# Mutating an antibody Fv against a VOC domain-containing protein

Target, a VOC domain-containing protein: MEFASIRIVTDDVDRLARFYELVTGTVAARPAPVFAEIRTAGGGAALAIGSTATVAMLGDRAPRPGSNDSVIIELQVDDVDAEFARLRDALDDVVLEPSTMPWGNRSTLFRDPDGNLVNLFSRPAG

Starting Fv, numbered sequentially along each chain: VH: QVQLVQSGAEVKKPGSSVKVSCKASGGLENIVALHWVRQAPGQGLEWIGRIGLFTYKTNYNQKFKGRATITADKSTSTAYMELSSLRSEDTAVYYCARRGYSPSHTLDYWGQGTLVTVSS VL: QIQLTQSPSSLSASVGDRVTITCSASSSVSYIYWYQQKPGKAPKAWIYYTSNLESGVPSRFSGSGSGTDYTLTISSLQPEDFATYYCQQHSSTPWTFGGGTKVEIK

Computed backbone of the complex, before any changes:
């Protein structure tokens, strides 16, 4: 079993993909207009972005854009303060400015254009 | 290549309003945020505010809150800054400036500037 | 609001001189950015993240500092470096610029 991806369901794939391209500094793979995917260095799971068309077969049971309240998208970076300074003027909803957490990580939390919570964090040196 | 082309110089009376336009030749999709900065004659740079182009939310320097309105129209690839209740100290060159997708996140492209002169 | 104080406000120096411009913040900032402006022109981005040169900026320019105290240095002044230099922060809103340092060639 391999952890392949987490997929965000959205009504605007291009807007959300461009946001995550900015956040990650990577270019999204876009195999179709309804789907984009972000992979960082080191491989592993993708952050996938799909339109509602990609879940249409689920009918009334489909996940809805903007309905996530309990998922945190976590991205490890080298310098949280530098990343926040780079991103600040693109962010509409900063939940936590760069802070050192009780467990030692540096973190900043913000919502993407669809309201999904993102945590950029770094581990303590050492 | 992005170019920001601003509307022409204007002469205004105190108490009136001015609306400066800024057209992006590459479209607004290549811009993360569009900023407005002014420079009074012989003076330094002063930030007015910005519009973020993911959600079109604005932020203003509190000095201009209530007088400045920044908007953008995706269909014409044009942003606007309107300043109301003009005073003589509002005489300045008004710049629009792009924050693009560059990792440096600086204001990397600036319009040519629009001179607004407020005189009685 | 974080105020940025630049020193000196102007200077005259000879070609080949080492020039240092200071920028002091009224409270701590994460990074300082520098812009170059020539007369009659819009500003140009020059240094980002305190010390990184924008594309096309000559290596004679450098930036350093932390907390509240930052510098821009030109190791060997050239005639094309005649300009006004502004420091800038956006660690907090509003974005603020320093008052500028006008560099003139003797």
């Amino acid at each position: 079993m391999e952890f392949a991806s987490i997929r965000i369901v959205t009504d605007d794939v291009d807007r959300l993909a461009r946001f995550y391209e900015l956040v990650t500094g990577t270019v999204a793979a876009r195999p179709a207009p309804v789907f984009a995917e972000i992979r960082t260095a080191g491989g592993g799971a993708a952050l996938a972005i799909g339109s509602t068309a990609t879940v249409a077969m689920l009918g009334d049971r489909a996940p809805r854009p903007g309905s996530n309240d309990s998922v945190i998208i976590e991205l490890q970076v080298d310098d949280v303060d530098a990343e926040f300074a780079r991103l600040r003027d693109a962010l509409d909803d900063v939940v936590l400015e760069p802070s050192t957490m009780p467990w030692g990580n540096r973190s900043t939390l913000f919502r993407d254009p669809d309201g999904n919570l993102v945590n950029l964090f770094s581990r303590p040196a050492g | 290549q992005v170019q920001l082309v601003q509307s022409g110089a204007e002469v205004k009376k105190p108490g009136s309003s001015v609306k400066v336009s800024c057209k992006a030749s590459g479209g607004l999709e290549n811009i993360v945020a569009l900023h407005w900065v002014r420079q009074a004659p012989g003076q330094g740079l002063e930030w007015i505010g910005r519009i973020g182009l993911f959600t079109y939310k604005t932020n203003y320097n509190q000095k201009f809150k209530g007088r400045a309105t920044i908007t953008a129209d995706k269909s014409t690839s044009t942003a606007y800054m309107e300043l109301s209740s003009l005073r003589s100290e509002d005489t300045a060159v008004y710049y629009c400036a792009r924050r693009g997708y560059s990792p440096s996140h600086t204001l990397d492209y600036w319009g040519q500037g629009t001179l607004v002169t407020v005189s009685s | 609001q974080i105020q940025l104080t630049q020193s000196p406000s102007s200077l005259s120096a000879s070609v080949g001189d080492r020039v240092t411009i200071t920028c002091s913040a009224s409270s701590s900032v994460s990074y300082i950015y520098w812009y170059q402006q020539k007369p009659g022109k819009a500003p140009k981005a020059w240094i980002y993240y305190t010390s990184n040169l924008e594309s096309g900026v000559p290596s004679r320019f450098s930036g350093s500092g932390s907390g509240t105290d930052y510098t821009l240095t030109i190791s060997s002044l050239q005639p094309e470096d005649f300009a006004t230099y502004y420091c800038q922060q956006h660690s907090s809103t509003p974005w603020t610029f320093g008052g500028g340092t006008k560099v003139e060639i003797k």

All structures and binding outcomes here are computed predictions, not experimental measurements.

## Heavy-chain F54W+H105D

The predicted verdict on F54W+H105D is an improved binder. Trp54 keeps a backbone hydrogen bond to target Arg15 and gives up target Leu22, but adds contact with target Arg15 and Asp92 and a hydrogen bond to the target's Ala90 backbone. An indole offers both more surface than a phenyl ring and an NH donor. His105 rests against target Arg86, which Asp105 only grazes.

Elsewhere, heavy-chain Arg50 gains a salt bridge to target Asp89, and light-chain Tyr31 leaves target Ala82. The two mutations cannot be credited separately, and both pass into the reference, the design on which further mutants are built.

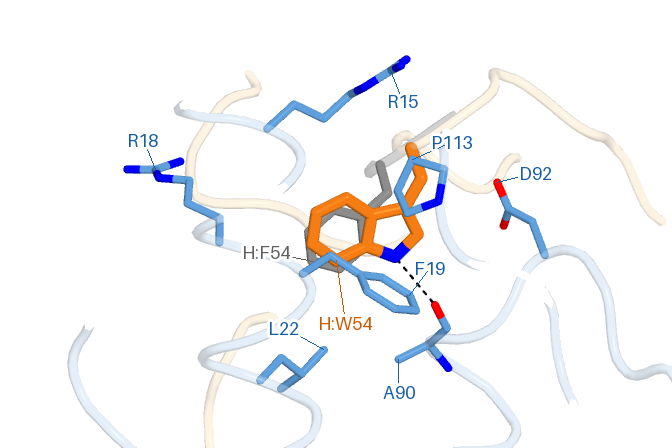
Heavy-chain F54W near target Arg15, Phe19, Ala90 and Asp92, with the old side chain gray, the new one orange and target residues blue. These views use one predicted model apiece and draw its polar contacts as dashes; the discussion ignores those that don't recur across predictions.

## Light-chain S91D

Carrying S91D, the modelled complex appears about as stable as the reference, which is retained. Both residues hydrogen-bond to target Arg88 through their backbone, so the side chain probably matters little. Heavy-chain Arg99 loses its salt bridge to target Asp89 without evident net cost.

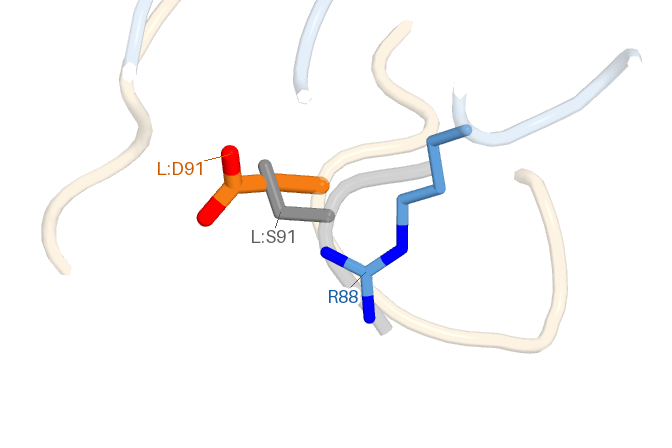
Light-chain S91D beside target Arg88.

## Heavy-chain N30H+Y101W and light-chain Y49D

The sequence containing N30H+Y101W+Y49D is predicted to bind more loosely. Position 30 still only brushes target Arg18, and Trp101 leans on that arginine as Tyr101 does. Asp49 loses the tyrosine's contact with target Arg86, suggesting that an opposite charge does not automatically replace an aromatic face, though any of the mutations may be responsible. A new salt bridge from heavy-chain Lys57 to target Asp93 does not compensate, and the mutant is dropped.

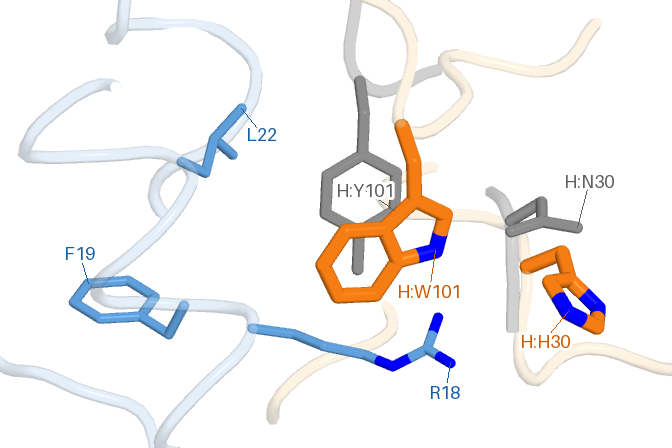
Heavy-chain Y101W and N30H near target Arg18, Phe19 and Leu22.

## Heavy-chain E29W+K57H

Applied to the reference, E29W+K57H is predicted to be detrimental to binding. Trp29 preserves the backbone hydrogen bond to target Arg18 and adds packing there, but removes a negative charge near that arginine. His57 stays against target Asp92 without the lysine's hydrogen bond to its backbone. Either change could contribute, and neither is kept.

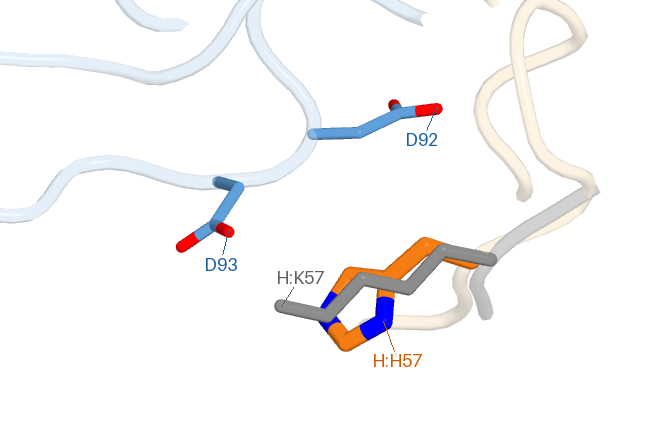
Heavy-chain K57H beside target Asp92 and Asp93.

## Heavy-chain W54K and light-chain Y49T

Under W54K+Y49T, predicted affinity moves sharply downward. The mutant cannot be placed reliably on the target, so only the old contacts offer clues. Lysine replaces the broad ring lying against target Phe19 and Pro113, and would bring positive charge toward target Arg15 and Arg18. Threonine removes the ring that meets target Arg86. Both are plausible costs, and the reference stands.

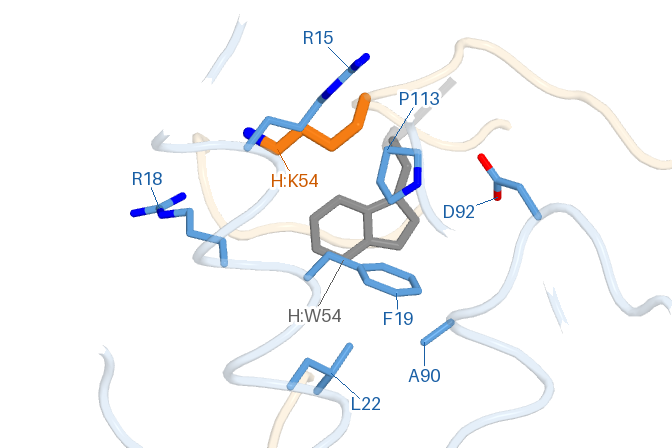
Heavy-chain W54K laid onto the reference pose, near target Arg15, Arg18, Phe19 and Pro113.

## Heavy-chain N30E+W54M and light-chain S91D

For N30E+W54M+S91D, the computed verdict is an impaired binder. Glu30 gains a salt bridge to target Arg18, and Asp91 keeps its backbone bond to target Arg88. Met54 still meets target Phe19 and Pro113, but loses the indole's packing against target Arg15, Arg18 and Asp92 and its bond to Ala90. That smaller footprint may outweigh the new ion pair. The mutant is set aside.

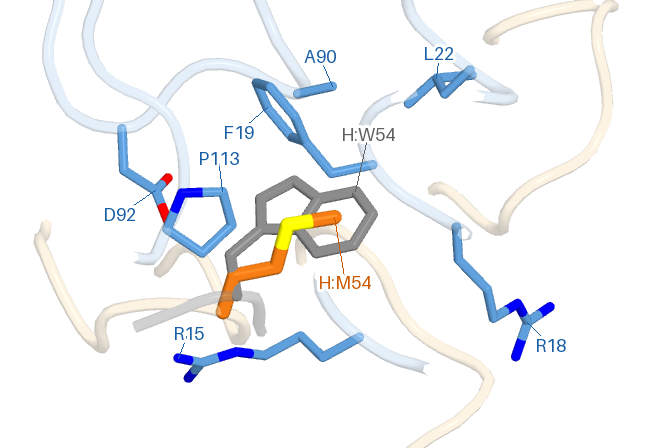
Heavy-chain W54M among target Arg15, Arg18, Phe19, Asp92 and Pro113.

## Heavy-chain R50G

With R50G, the modelled complex appears far less stable than the reference, and no dependable binding geometry emerges. Arg50 forms salt bridges with target Asp89 and Asp92 and hydrogen-bonds to the Asp89 backbone. Glycine has neither the charge nor the reach, so this single mutation points to the arginine as an anchor. Arg50 stays.

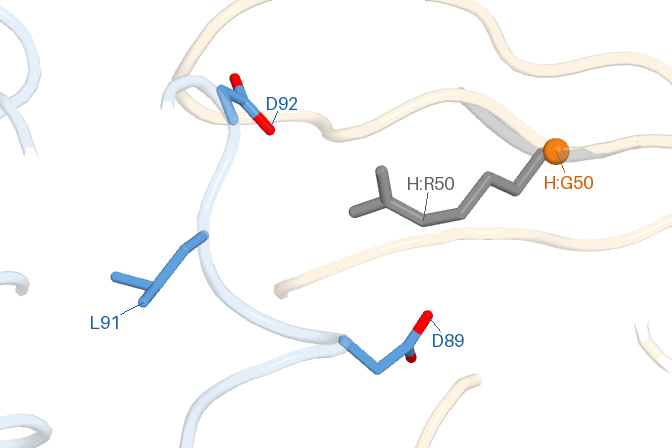
Heavy-chain R50G laid onto the reference pose, near target Asp89, Leu91 and Asp92.

## Heavy-chain Y101F

The sequence containing Y101F is expected to bind more tightly. Tyr101 lies against target Arg18, while Phe101 also reaches target Leu22 on the same helix. Removing the polar hydroxyl probably lets the ring settle more comfortably beside the nonpolar leucine. This mutant becomes the reference.

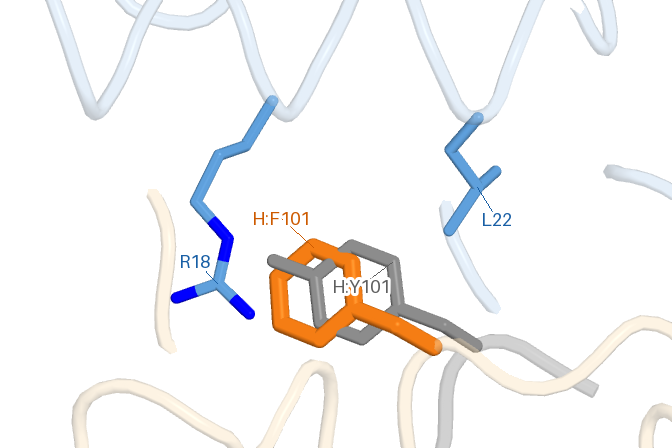
Heavy-chain Y101F beside target Arg18 and Leu22.

## Heavy-chain R50L+K57R+R99Y

R50L+K57R+R99Y is predicted to be highly detrimental, leaving the mode of binding uncertain. Leu50 cannot form salt bridges with target Asp89 and Asp92, and Tyr99 removes another positive charge from the edge of Asp89. Arg57 conserves the charge beside target Asp92. The result echoes R50G, although the other mutations may share the blame, and none is retained.

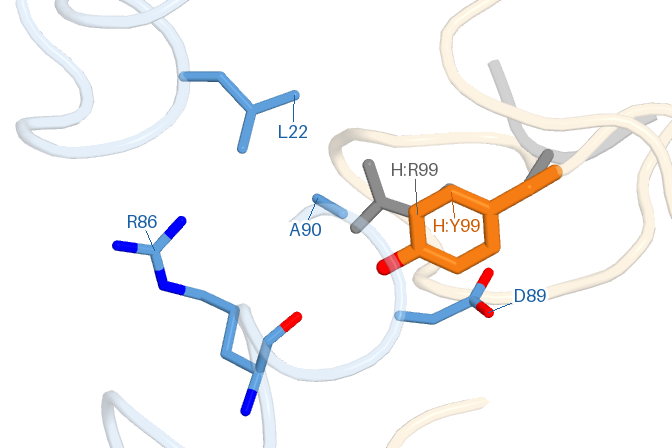
Heavy-chain R99Y laid onto the reference pose, near target Leu22, Arg86, Asp89 and Ala90.

## Heavy-chain G52H+K57S

Under G52H+K57S, computed affinity falls steeply. Gly52 scarcely meets the target, whereas His52 makes hydrogen bonds and packing contacts along the target's Asp89 to Asp92 stretch. Ser57 hydrogen-bonds to target Asp92 but lacks the lysine's packing. Meanwhile, that aspartate loses a salt bridge from heavy-chain Arg50, packing from heavy-chain Trp54 and a backbone bond from heavy-chain Thr55. The added ring may be crowding out better interactions, and the reference is unchanged.

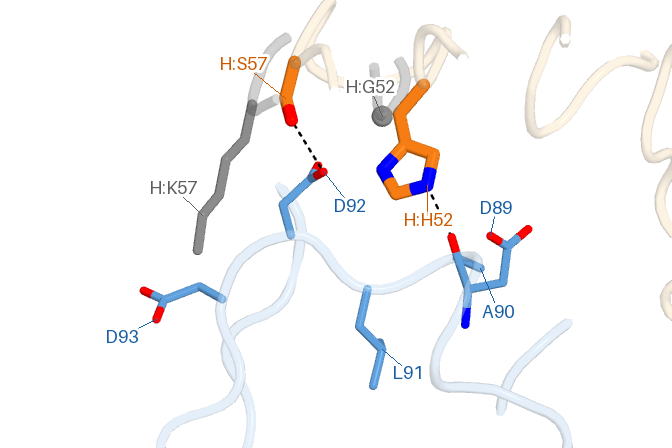
Heavy-chain G52H+K57S beside target Asp89 through Asp93.

## Light-chain Y31F

The prediction for Y31F is a roughly equivalent binder. Either ring covers target Ala85, so the hydroxyl seems dispensable. Heavy-chain Thr55 parts from target Pro113, and heavy-chain Lys57 loses its bond to the target's Asp92 backbone, with little net effect. Tyr31 remains.

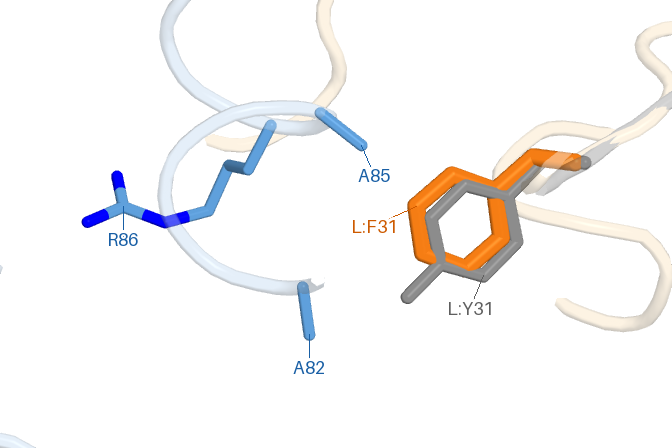
Light-chain Y31F near target Ala82, Ala85 and Arg86.

## Light-chain S91M

Carrying S91M, the predicted complex appears about as stable as the reference. Methionine, like serine and aspartate, engages target Arg88 only through its backbone, which likely explains the tolerance. The mutation is not adopted.

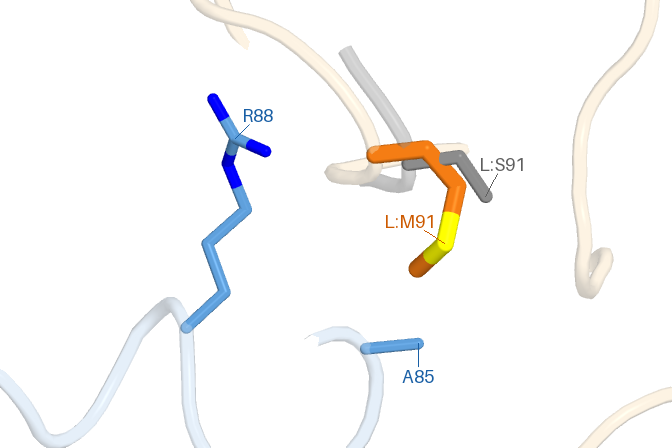
Light-chain S91M near target Ala85 and Arg88.

## Heavy-chain H35F+K57A and light-chain T93W

The sequence containing H35F+K57A+T93W is predicted to bind more tightly. Phe35 exchanges a hydrogen bond to target Asp89 for packing. Ala57 still touches target Asp92, without bonding to its backbone. Trp93 spreads across target Arg88 and Asp89, where threonine only skims Arg88.

The surroundings also adjust. Heavy-chain Arg50 loses its salt bridge to target Asp89 but bonds to the target's Leu91 backbone, and heavy-chain Val32 takes over from Phe101 against target Leu22. Light-chain Tyr31 regains target Ala82, while light-chain Ser91 loses its bond to target Arg88. Better shape complementarity may offset the lost polar contacts, but no mutation is isolated. All three enter the reference.

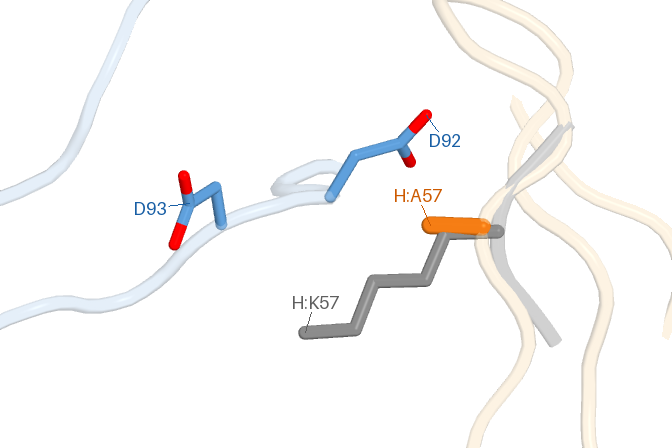
Heavy-chain K57A beside target Asp92 and Asp93.

## Heavy-chain N30W+F35K and light-chain H90R

N30W+F35K+H90R is predicted to be severely detrimental to binding. Trp30 replaces a hydrogen bond to target Arg18 with packing. Lys35 and Arg90 each add a salt bridge to target Asp89, which loses its contact with light-chain Trp93. Burying two more positive charges near heavy-chain Arg50 may cost more in desolvation and repulsion than the bridges return. The mutant is discarded.

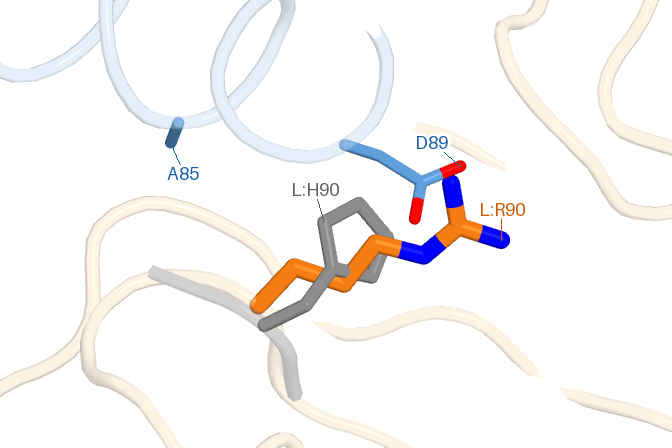
Light-chain H90R near target Ala85 and Asp89.

## The resulting design

The best design carries heavy-chain H35F+F54W+K57A+Y101F+H105D and light-chain T93W. Its interface is modelled with confidence, and it is predicted to bind far better than the starting Fv.

Final sequence: VH: QVQLVQSGAEVKKPGSSVKVSCKASGGLENIVALFWVRQAPGQGLEWIGRIGLWTYATNYNQKFKGRATITADKSTSTAYMELSSLRSEDTAVYYCARRGFSPSDTLDYWGQGTLVTVSS VL: QIQLTQSPSSLSASVGDRVTITCSASSSVSYIYWYQQKPGKAPKAWIYYTSNLESGVPSRFSGSGSGTDYTLTISSLQPEDFATYYCQQHSSWPWTFGGGTKVEIK

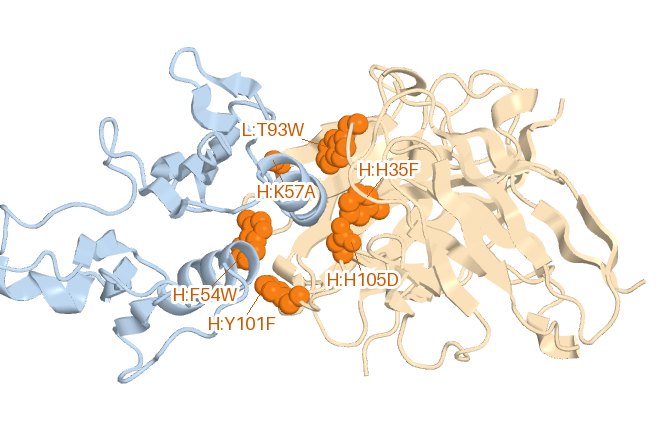
The final complex, with the target pale blue, the binder pale orange and side chains that differ from the start as orange spheres.

## What this target wants from a binder

On the heavy chain, the predictions favor arginine at 50, facing target Asp89 and Asp92, and tryptophan at 54, spanning target Arg15, Arg18, Phe19, Asp92 and Pro113. Phenylalanine suits heavy-chain position 101, near target Arg18 and Leu22. Heavy-chain Phe35 and Ala57 with light-chain Trp93 are favored as a group. Light-chain position 91 tolerates varied side chains, and light-chain position 31 accepts tyrosine or phenylalanine.

The clearest change to avoid is removing heavy-chain Arg50. Combined mutants also argue, less directly, against bulk at heavy-chain 52, a smaller or positive residue at heavy-chain 54, loss of the light-chain Tyr49 ring, and extra positive charges crowded around target Asp89.